# An antibody Fv against a putative DsbC

Our target was a putative thiol:disulfide interchange protein, DsbC, from Thermomonosporaceae. The site joined its N-terminal segment to a helix bearing leucines and glutamates, and to the loop beyond.

Target sequence: MAELRFDELPLDLAFTETHGDGRRKVAVFGDPADPFTRELFRDILPKAGDVTVHTIPLPLETYPDADRLTRLVWGAPDRAAAWARLMAEGVEPANPPDAHAPIARLRLAAEELGVDATPTLVFPDGTMIAGALPAGELERRLAAQ

Starting Fv: VH: EVQLVESGGGLVQPGGSLRLSCAASGFPLSIYAMHWVRQAPGKGLEWVGLINIRLGRTIYDPKFQDRATISADNSKNTAYLQMNSLRAEDTAVYYCARILTWKGHYWGQGTLVTVSS VL: DIQMTQSPSSLSASVGDRVTITCRASRDIDYALNWYQQKPGKAPKVLIYYADKLAEGVPSRFSGSGSGTDYTLTISSLQPEDFATYYCLQTYNKPYTFGQGTKVEIK

Folding the sequences together gives this model.
Amino acid sequence: MAELRFDELPLDLAFTETHGDGRRKVAVFGDPADPFTRELFRDILPKAGDVTVHTIPLPLETYPDADRLTRLVWGAPDRAAAWARLMAEGVEPANPPDAHAPIARLRLAAEELGVDATPTLVFPDGTMIAGALPAGELERRLAAQ
Amino acid sequence: EVQLVESGGGLVQPGGSLRLSCAASGFPLSIYAMHWVRQAPGKGLEWVGLINIRLGRTIYDPKFQDRATISADNSKNTAYLQMNSLRAEDTAVYYCARILTWKGHYWGQGTLVTVSS
Amino acid sequence: DIQMTQSPSSLSASVGDRVTITCRASRDIDYALNWYQQKPGKAPKVLIYYADKLAEGVPSRFSGSGSGTDYTLTISSLQPEDFATYYCLQTYNKPYTFGQGTKVEIK
């Protein structure tokens, strides 16, 4: 069976946050306005140890603020920090929204990988899971690495 | 290594039908969309359509929608293009391709379909 | 449908020349444009994706630029292996549409 390779994800569209020594990895397609994406980043991922999280924004048309919030994060000097604060505290970046943020590319990349829901987690073994995983399930998936 | 291999081309009479295959290796069709593109002799490239199995989605250029069916068999990692009611202007090399907005682009070498009496 | 107008349709150039090929989209495609090279009897090969990103293994003499509706492929110093037909493809909206091609011939 052909397998998804982690390095064939659109990681040039990602920003990263490292927890612990960061030796394990997961990619997350997340909508900045989606409550389930916020739950994942606020309540679940901070409890994970030793993981690098590659976050790929996916502004869904479902959420009217998704485009604007994505542009705010994209324009921030430290995108991962801006994202984390937005997820945890609801604090919007103070910088202007980036008019050149690659919204179309983000949406197309997700579509081209068959991602139409947020959050969607992608693991190095090619597993793709929609939804905010409970912390125990997340750790099981990371431990398989 | 990613490879795409088309097959099933050949000579067919006008009004006939043909089913082309695209065998993919090195990546799963269950995740990545597969595109069909054609090129008539001496002409430019023309997008026919795509299948995305994960999304359950097949999208066609309207020019082909009533004559083409794109399908896939996940167990064989193979996509198909069925063309019906073939006409002389359908004579072309047919390619399958993985077309993305980032890296990882791959094309097969093509299979020739000739529609002639 | 988004129409892609590619120019010129053909050009003659010498080894070492700088070559520029343009594509204009009928509306804003927000960088969702790929450039392909095709040699006779061969499948297209991607050179540039997302307007200006160099595909793996493609020589640095190839570059892409542009925004909005206007995009350019540049070959900074033409080599013998670069005589081919070049196509742009917009991937912003379905149906995807190619430019009509630019044939680059030896002078």

None of these binders was made or assayed; structures and outcomes alike were computed. I'll number each chain sequentially and mark binder residues as heavy or light; all others are the target's. Each step began from the template, the best design so far.

## The helix and the N-terminal segment

The first step put tyrosine in place of light Ala32, which grazed Leu108, and histidine in place of light Lys94, which formed a salt bridge with Glu111. Under these edits, predicted binding was far worse, and the template stayed. The complex could not be placed reliably, so no contacts explained the loss.

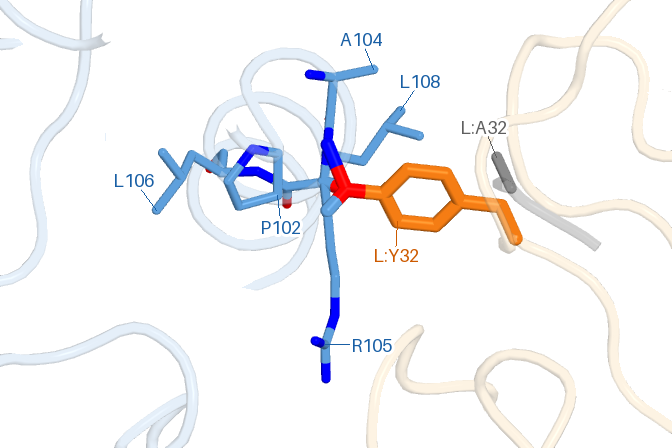
Tyrosine in place of light Ala32 near target Arg105 and Leu108, with the old side chain gray, the new orange and the target's residues blue. These views use one predicted model apiece and draw its polar contacts as dashes; only those that persist from model to model count as bonds in the text.

Next came serine in place of both heavy Pro28, which lay against Ala2, Glu3 and Leu4, and heavy Thr101, which touched Leu108. With these edits, the modelled complex seemed about as tightly bound, and neither was kept. Heavy Ser101 added hydrogen bonds to Glu112, while heavy Ser28 held only Ala2, so gain and loss may have cancelled.

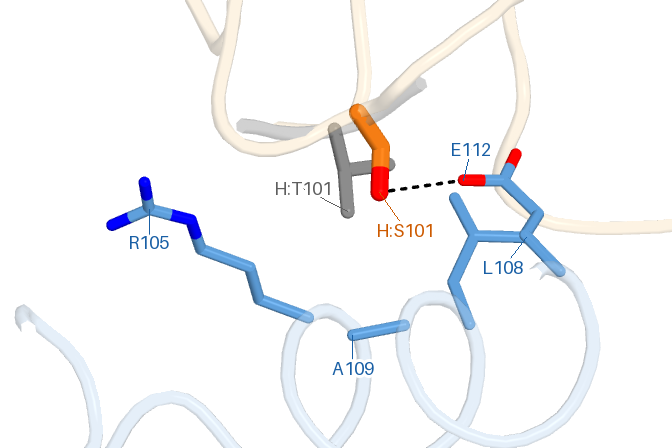
Serine in place of heavy Thr101, near target Leu108 and Glu112.

Serine in place of heavy Thr101 then returned beside Leu108, with phenylalanine in place of heavy Tyr32, which touched Leu4 and Leu113 and hydrogen-bonded to Glu8's backbone. The bottom line was improved predicted binding, and both edits entered the template. Heavy Phe32 rested against the same three residues, and heavy Ser101 bonded to Glu112 and, through its backbone, Arg105. A plain ring probably suited the leucines and a small hydroxyl the glutamate, though neither edit was tried alone.

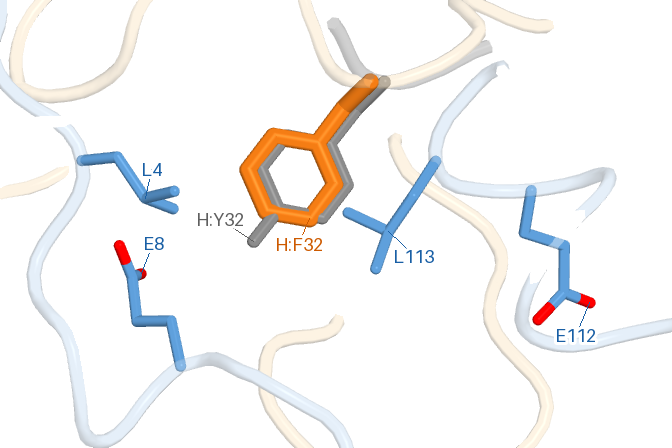
Phenylalanine in place of heavy Tyr32, near target Leu4, Glu8 and Leu113.

## The loop around Gly114

Then came glutamine in place of heavy Arg54, which bonded to Gly114's backbone and touched Met128, and asparagine in place of heavy Leu55, which covered Gly114 and Asp116. Predicted binding by this variant resembled that of the template, which stayed. Heavy Gln54 touched Gly114 and Met128, and heavy Asn55 only Gly114, suggesting that this edge tolerated neutral polar side chains.

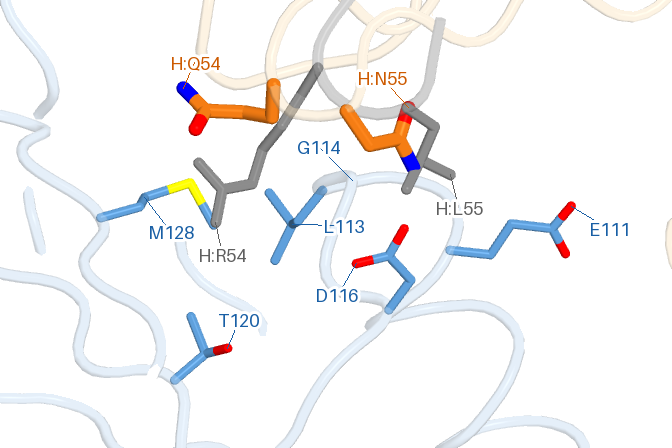
Glutamine and asparagine in place of heavy Arg54 and Leu55, near target Gly114, Asp116 and Met128.

Another step put tryptophan in place of heavy Leu55, on that same loop, and leucine in place of light Tyr49, a framework residue brushing Arg105. What this did to computed binding was weaken it, so both were dropped. Heavy Trp55 added Val115 and a bond to Gly114's backbone, but light Leu49 had no steady partner. Heavy Arg98 lost its salt bridge to Glu8, and heavy Ser101 its bond to Arg105, perhaps outweighing the local gains.

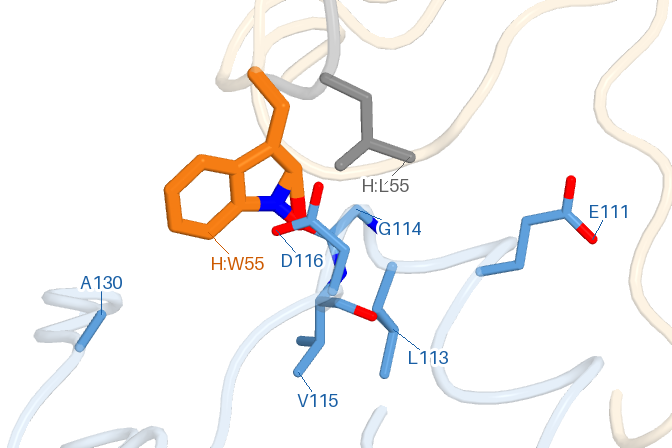
Tryptophan in place of heavy Leu55, near target Gly114, Val115 and Asp116.

## The patch around Leu4

Here we had histidine in place of heavy Pro28, which spanned Ala2 to Leu4, and methionine in place of heavy Phe32, which met Leu4, Glu8 and Leu113. Under this pair, predicted binding was worse, and the template held. Heavy His28 reached only Met1, and heavy Met32 only Leu113. Uncovering hydrophobic Leu4 was a plausible cost.

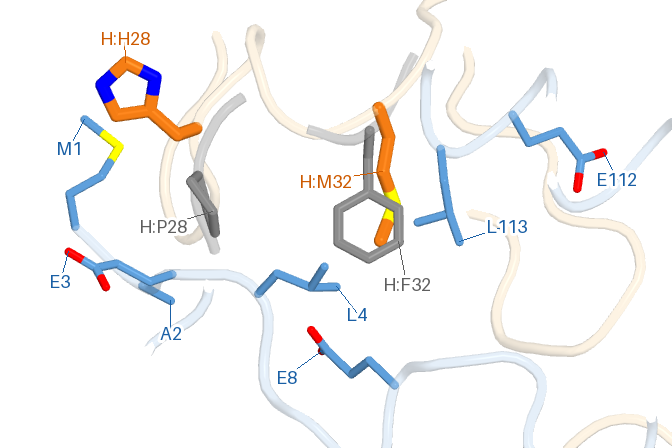
Histidine and methionine in place of heavy Pro28 and Phe32, near target Met1, Leu4 and Leu113.

## The helix's charged side chains

Along the helix came isoleucine in place of heavy Leu100, which leaned on Glu112, and arginine in place of light Tyr49, which skimmed Arg105. With these edits, the modelled complex seemed about as tightly bound, and neither was adopted. Heavy Ile100 scarcely reached Glu112, and light Arg49 brought a like charge near Arg105. The contacts did not explain why this cost so little.

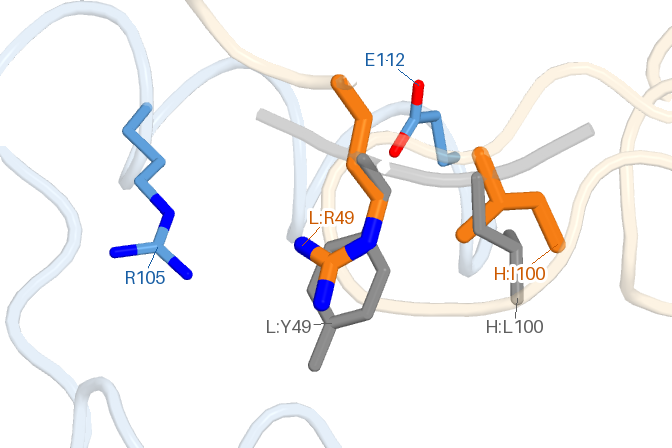
Isoleucine in place of heavy Leu100 and arginine in place of light Tyr49, near target Glu112 and Arg105.

Glycine in place of light Thr91, which grazed Leu108, accompanied histidine in place of light Lys94, Glu111's salt-bridge partner. The bottom line was essentially unaffected predicted binding, and no change of template. Light Gly91 still grazed Leu108, and light His94 hydrogen-bonded to Glu111, apparently an adequate substitute. That cast suspicion on light Tyr32 in the first step.

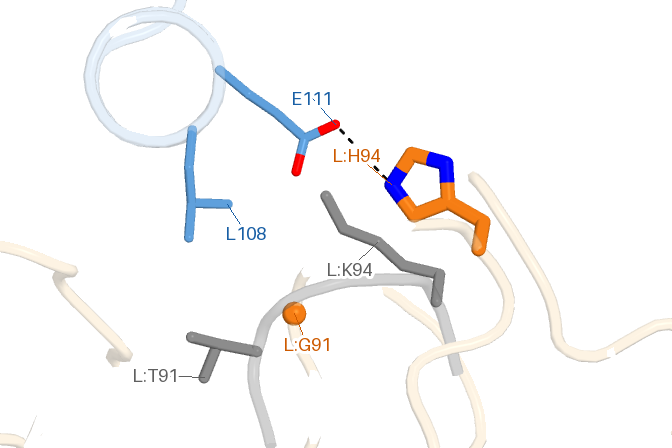
Glycine and histidine in place of light Thr91 and Lys94, near target Leu108 and Glu111.

Next were tryptophan in place of heavy Arg57 and isoleucine in place of light Tyr92; neither old residue had a steady contact in this template. Computed binding by the variant resembled the template's, so it was set aside. Heavy Trp57 lay against Glu111 and light Ile92 brushed Ala104 and Leu108, but heavy Ala33 lost its backbone bond to Glu112, possibly an even trade.

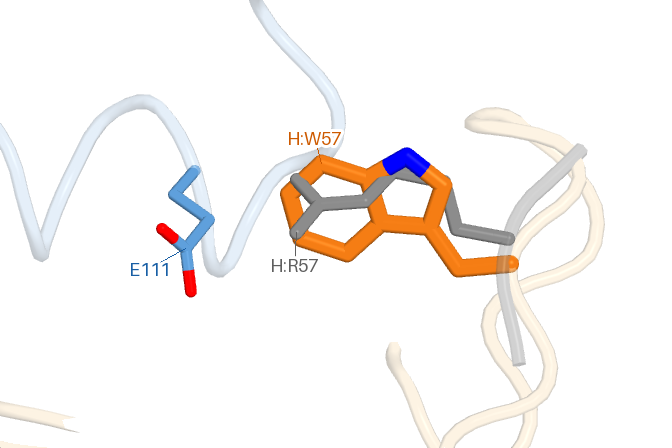
Tryptophan in place of heavy Arg57, near target Glu111.

We then saw tyrosine in place of both heavy Arg98 and light Lys94, which formed salt bridges with Glu8 and Glu111, respectively. What this did to predicted binding was weaken it, and both were discarded. Light Tyr94 hydrogen-bonded to Glu111, but heavy Tyr98 found no steady partner, and packing on Leu4 thinned. Removing two positive charges probably suited this acidic surface poorly.

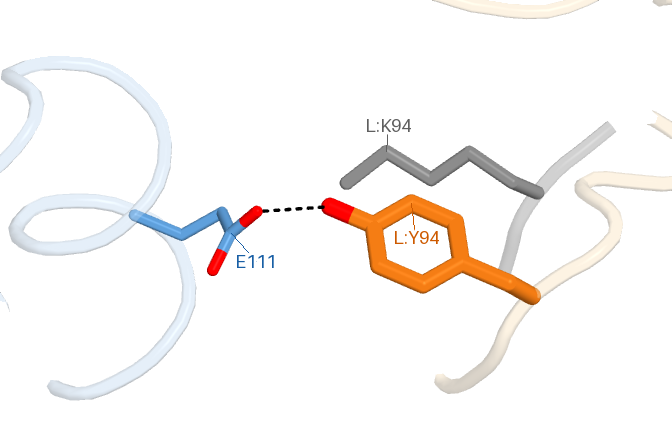
Tyrosine in place of light Lys94, near target Glu111.

The following step put serine in place of heavy Arg54, which engaged Gly114 and Met128, and glutamine in place of heavy Ser101, which contacted Arg105, Leu108 and Glu112. Under these edits, modelled binding was worse, and the template stood. Heavy Ser54 merely touched Gly114, and heavy Gln101 kept only its backbone bond to Arg105. Although other binder residues picked up Glu112, glutamine may have been too long here.

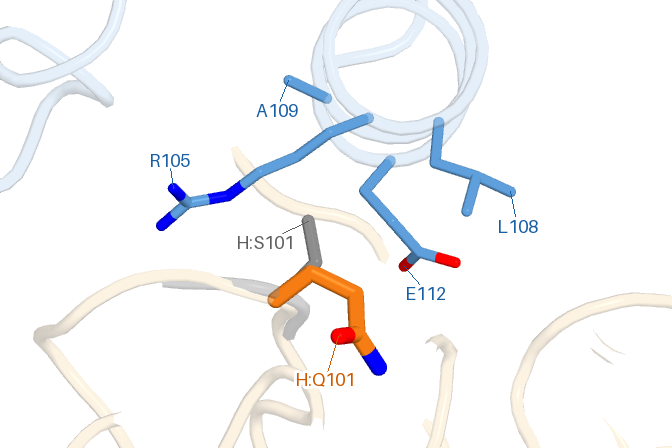
Glutamine in place of heavy Ser101, near target Arg105, Leu108 and Glu112.

## Around the rim of the site

Asparagine came in place of both heavy Pro28, on Ala2 through Leu4, and light Lys94, paired with Glu111. With these edits, the predicted complex seemed more loosely bound, and neither survived. Heavy Asn28 only brushed Met1, and light Asn94 hardly reached Glu111, so the short amides apparently replaced neither proline's packing nor lysine's reach.

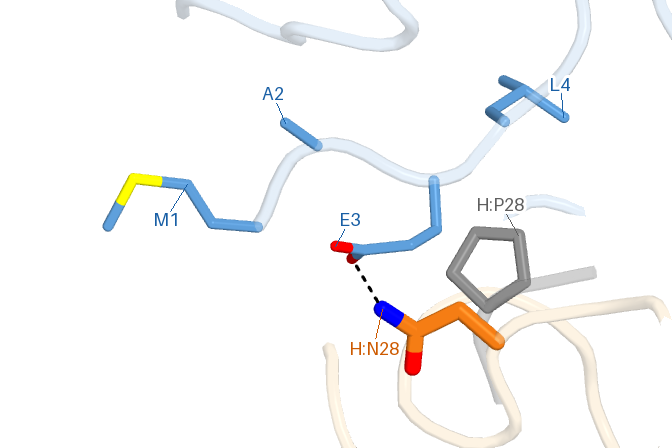
Asparagine in place of heavy Pro28, near target Met1 through Leu4.

Then came serine in place of heavy Ile31, which touched Met128, and aspartate in place of heavy Lys103, which bonded to Asp7's backbone. The bottom line was improved predicted binding, and both joined the template. Heavy Ser31 settled against Leu4, while heavy Asp103 had no steady contact. These contacts left the gain largely unexplained.

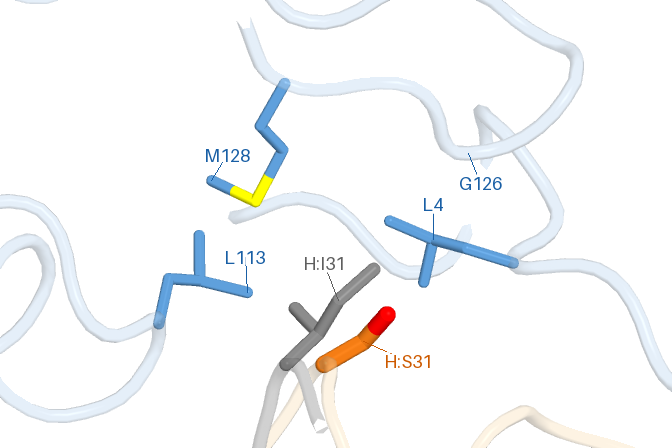
Serine in place of heavy Ile31, near target Leu4 and Met128.

Isoleucine came in place of heavy Asn52, which bonded to Glu111's backbone, and methionine in place of light Ala32, now without a steady contact. Predicted binding by this variant surpassed the template's, and both edits were kept. Heavy Ile52 rested on Glu111, and light Met32 stretched across Ala104, Arg105 and Leu108. Flexible methionine may have fitted where rigid tyrosine could not, though the credit belonged to the pair.

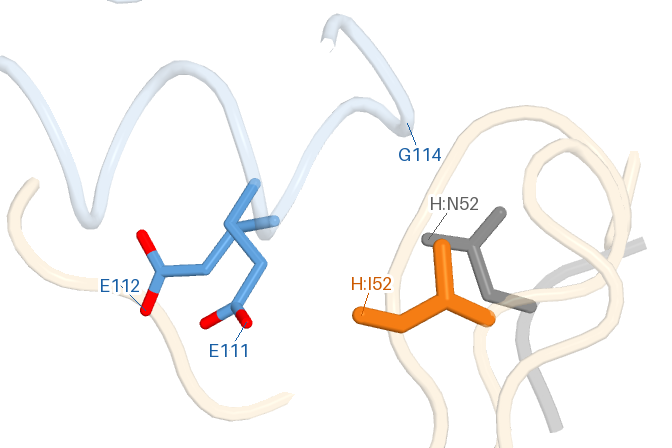
Isoleucine in place of heavy Asn52, near target Glu111, Glu112 and Gly114.

## The whole interface

That design was the best overall, with a confidently modelled interface and far better predicted binding than the start. It carried heavy Ser31, Phe32, Ile52, Ser101 and Asp103, plus light Met32.

Final Fv: VH: EVQLVESGGGLVQPGGSLRLSCAASGFPLSSFAMHWVRQAPGKGLEWVGLIIIRLGRTIYDPKFQDRATISADNSKNTAYLQMNSLRAEDTAVYYCARILSWDGHYWGQGTLVTVSS VL: DIQMTQSPSSLSASVGDRVTITCRASRDIDYMLNWYQQKPGKAPKVLIYYADKLAEGVPSRFSGSGSGTDYTLTISSLQPEDFATYYCLQTYNKPYTFGQGTKVEIK

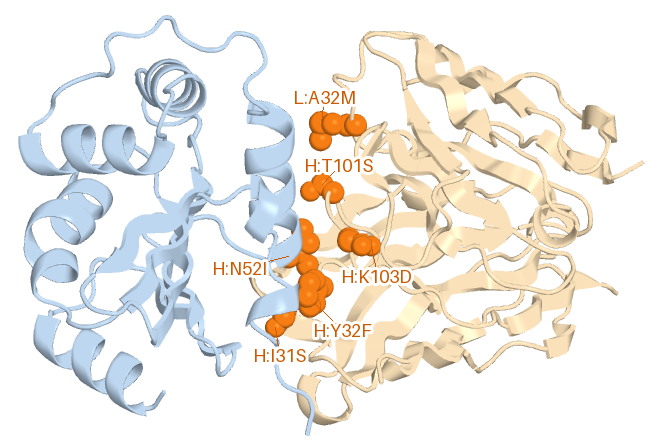
The final complex, with the target pale blue, the binder pale orange and the changed side chains as orange spheres.

So what did this target want? The predictions favored nonpolar rings around Leu4, from heavy Pro28 and Phe32. Heavy Trp102, never edited, spanned the N-terminal segment and the helix. Along that helix, they favored a small hydrogen-bonding residue at heavy 101 and aliphatic side chains at heavy 52 and light 32. They also favored partners for the acids: heavy Arg98 for Glu8, and lysine or histidine at light 94 for Glu111.

Because edits came in pairs, the warnings were tentative. The predictions argued against tyrosine at light 32, larger side chains at heavy 55 or 101, uncovering Leu4, and giving up both of those salt bridges together.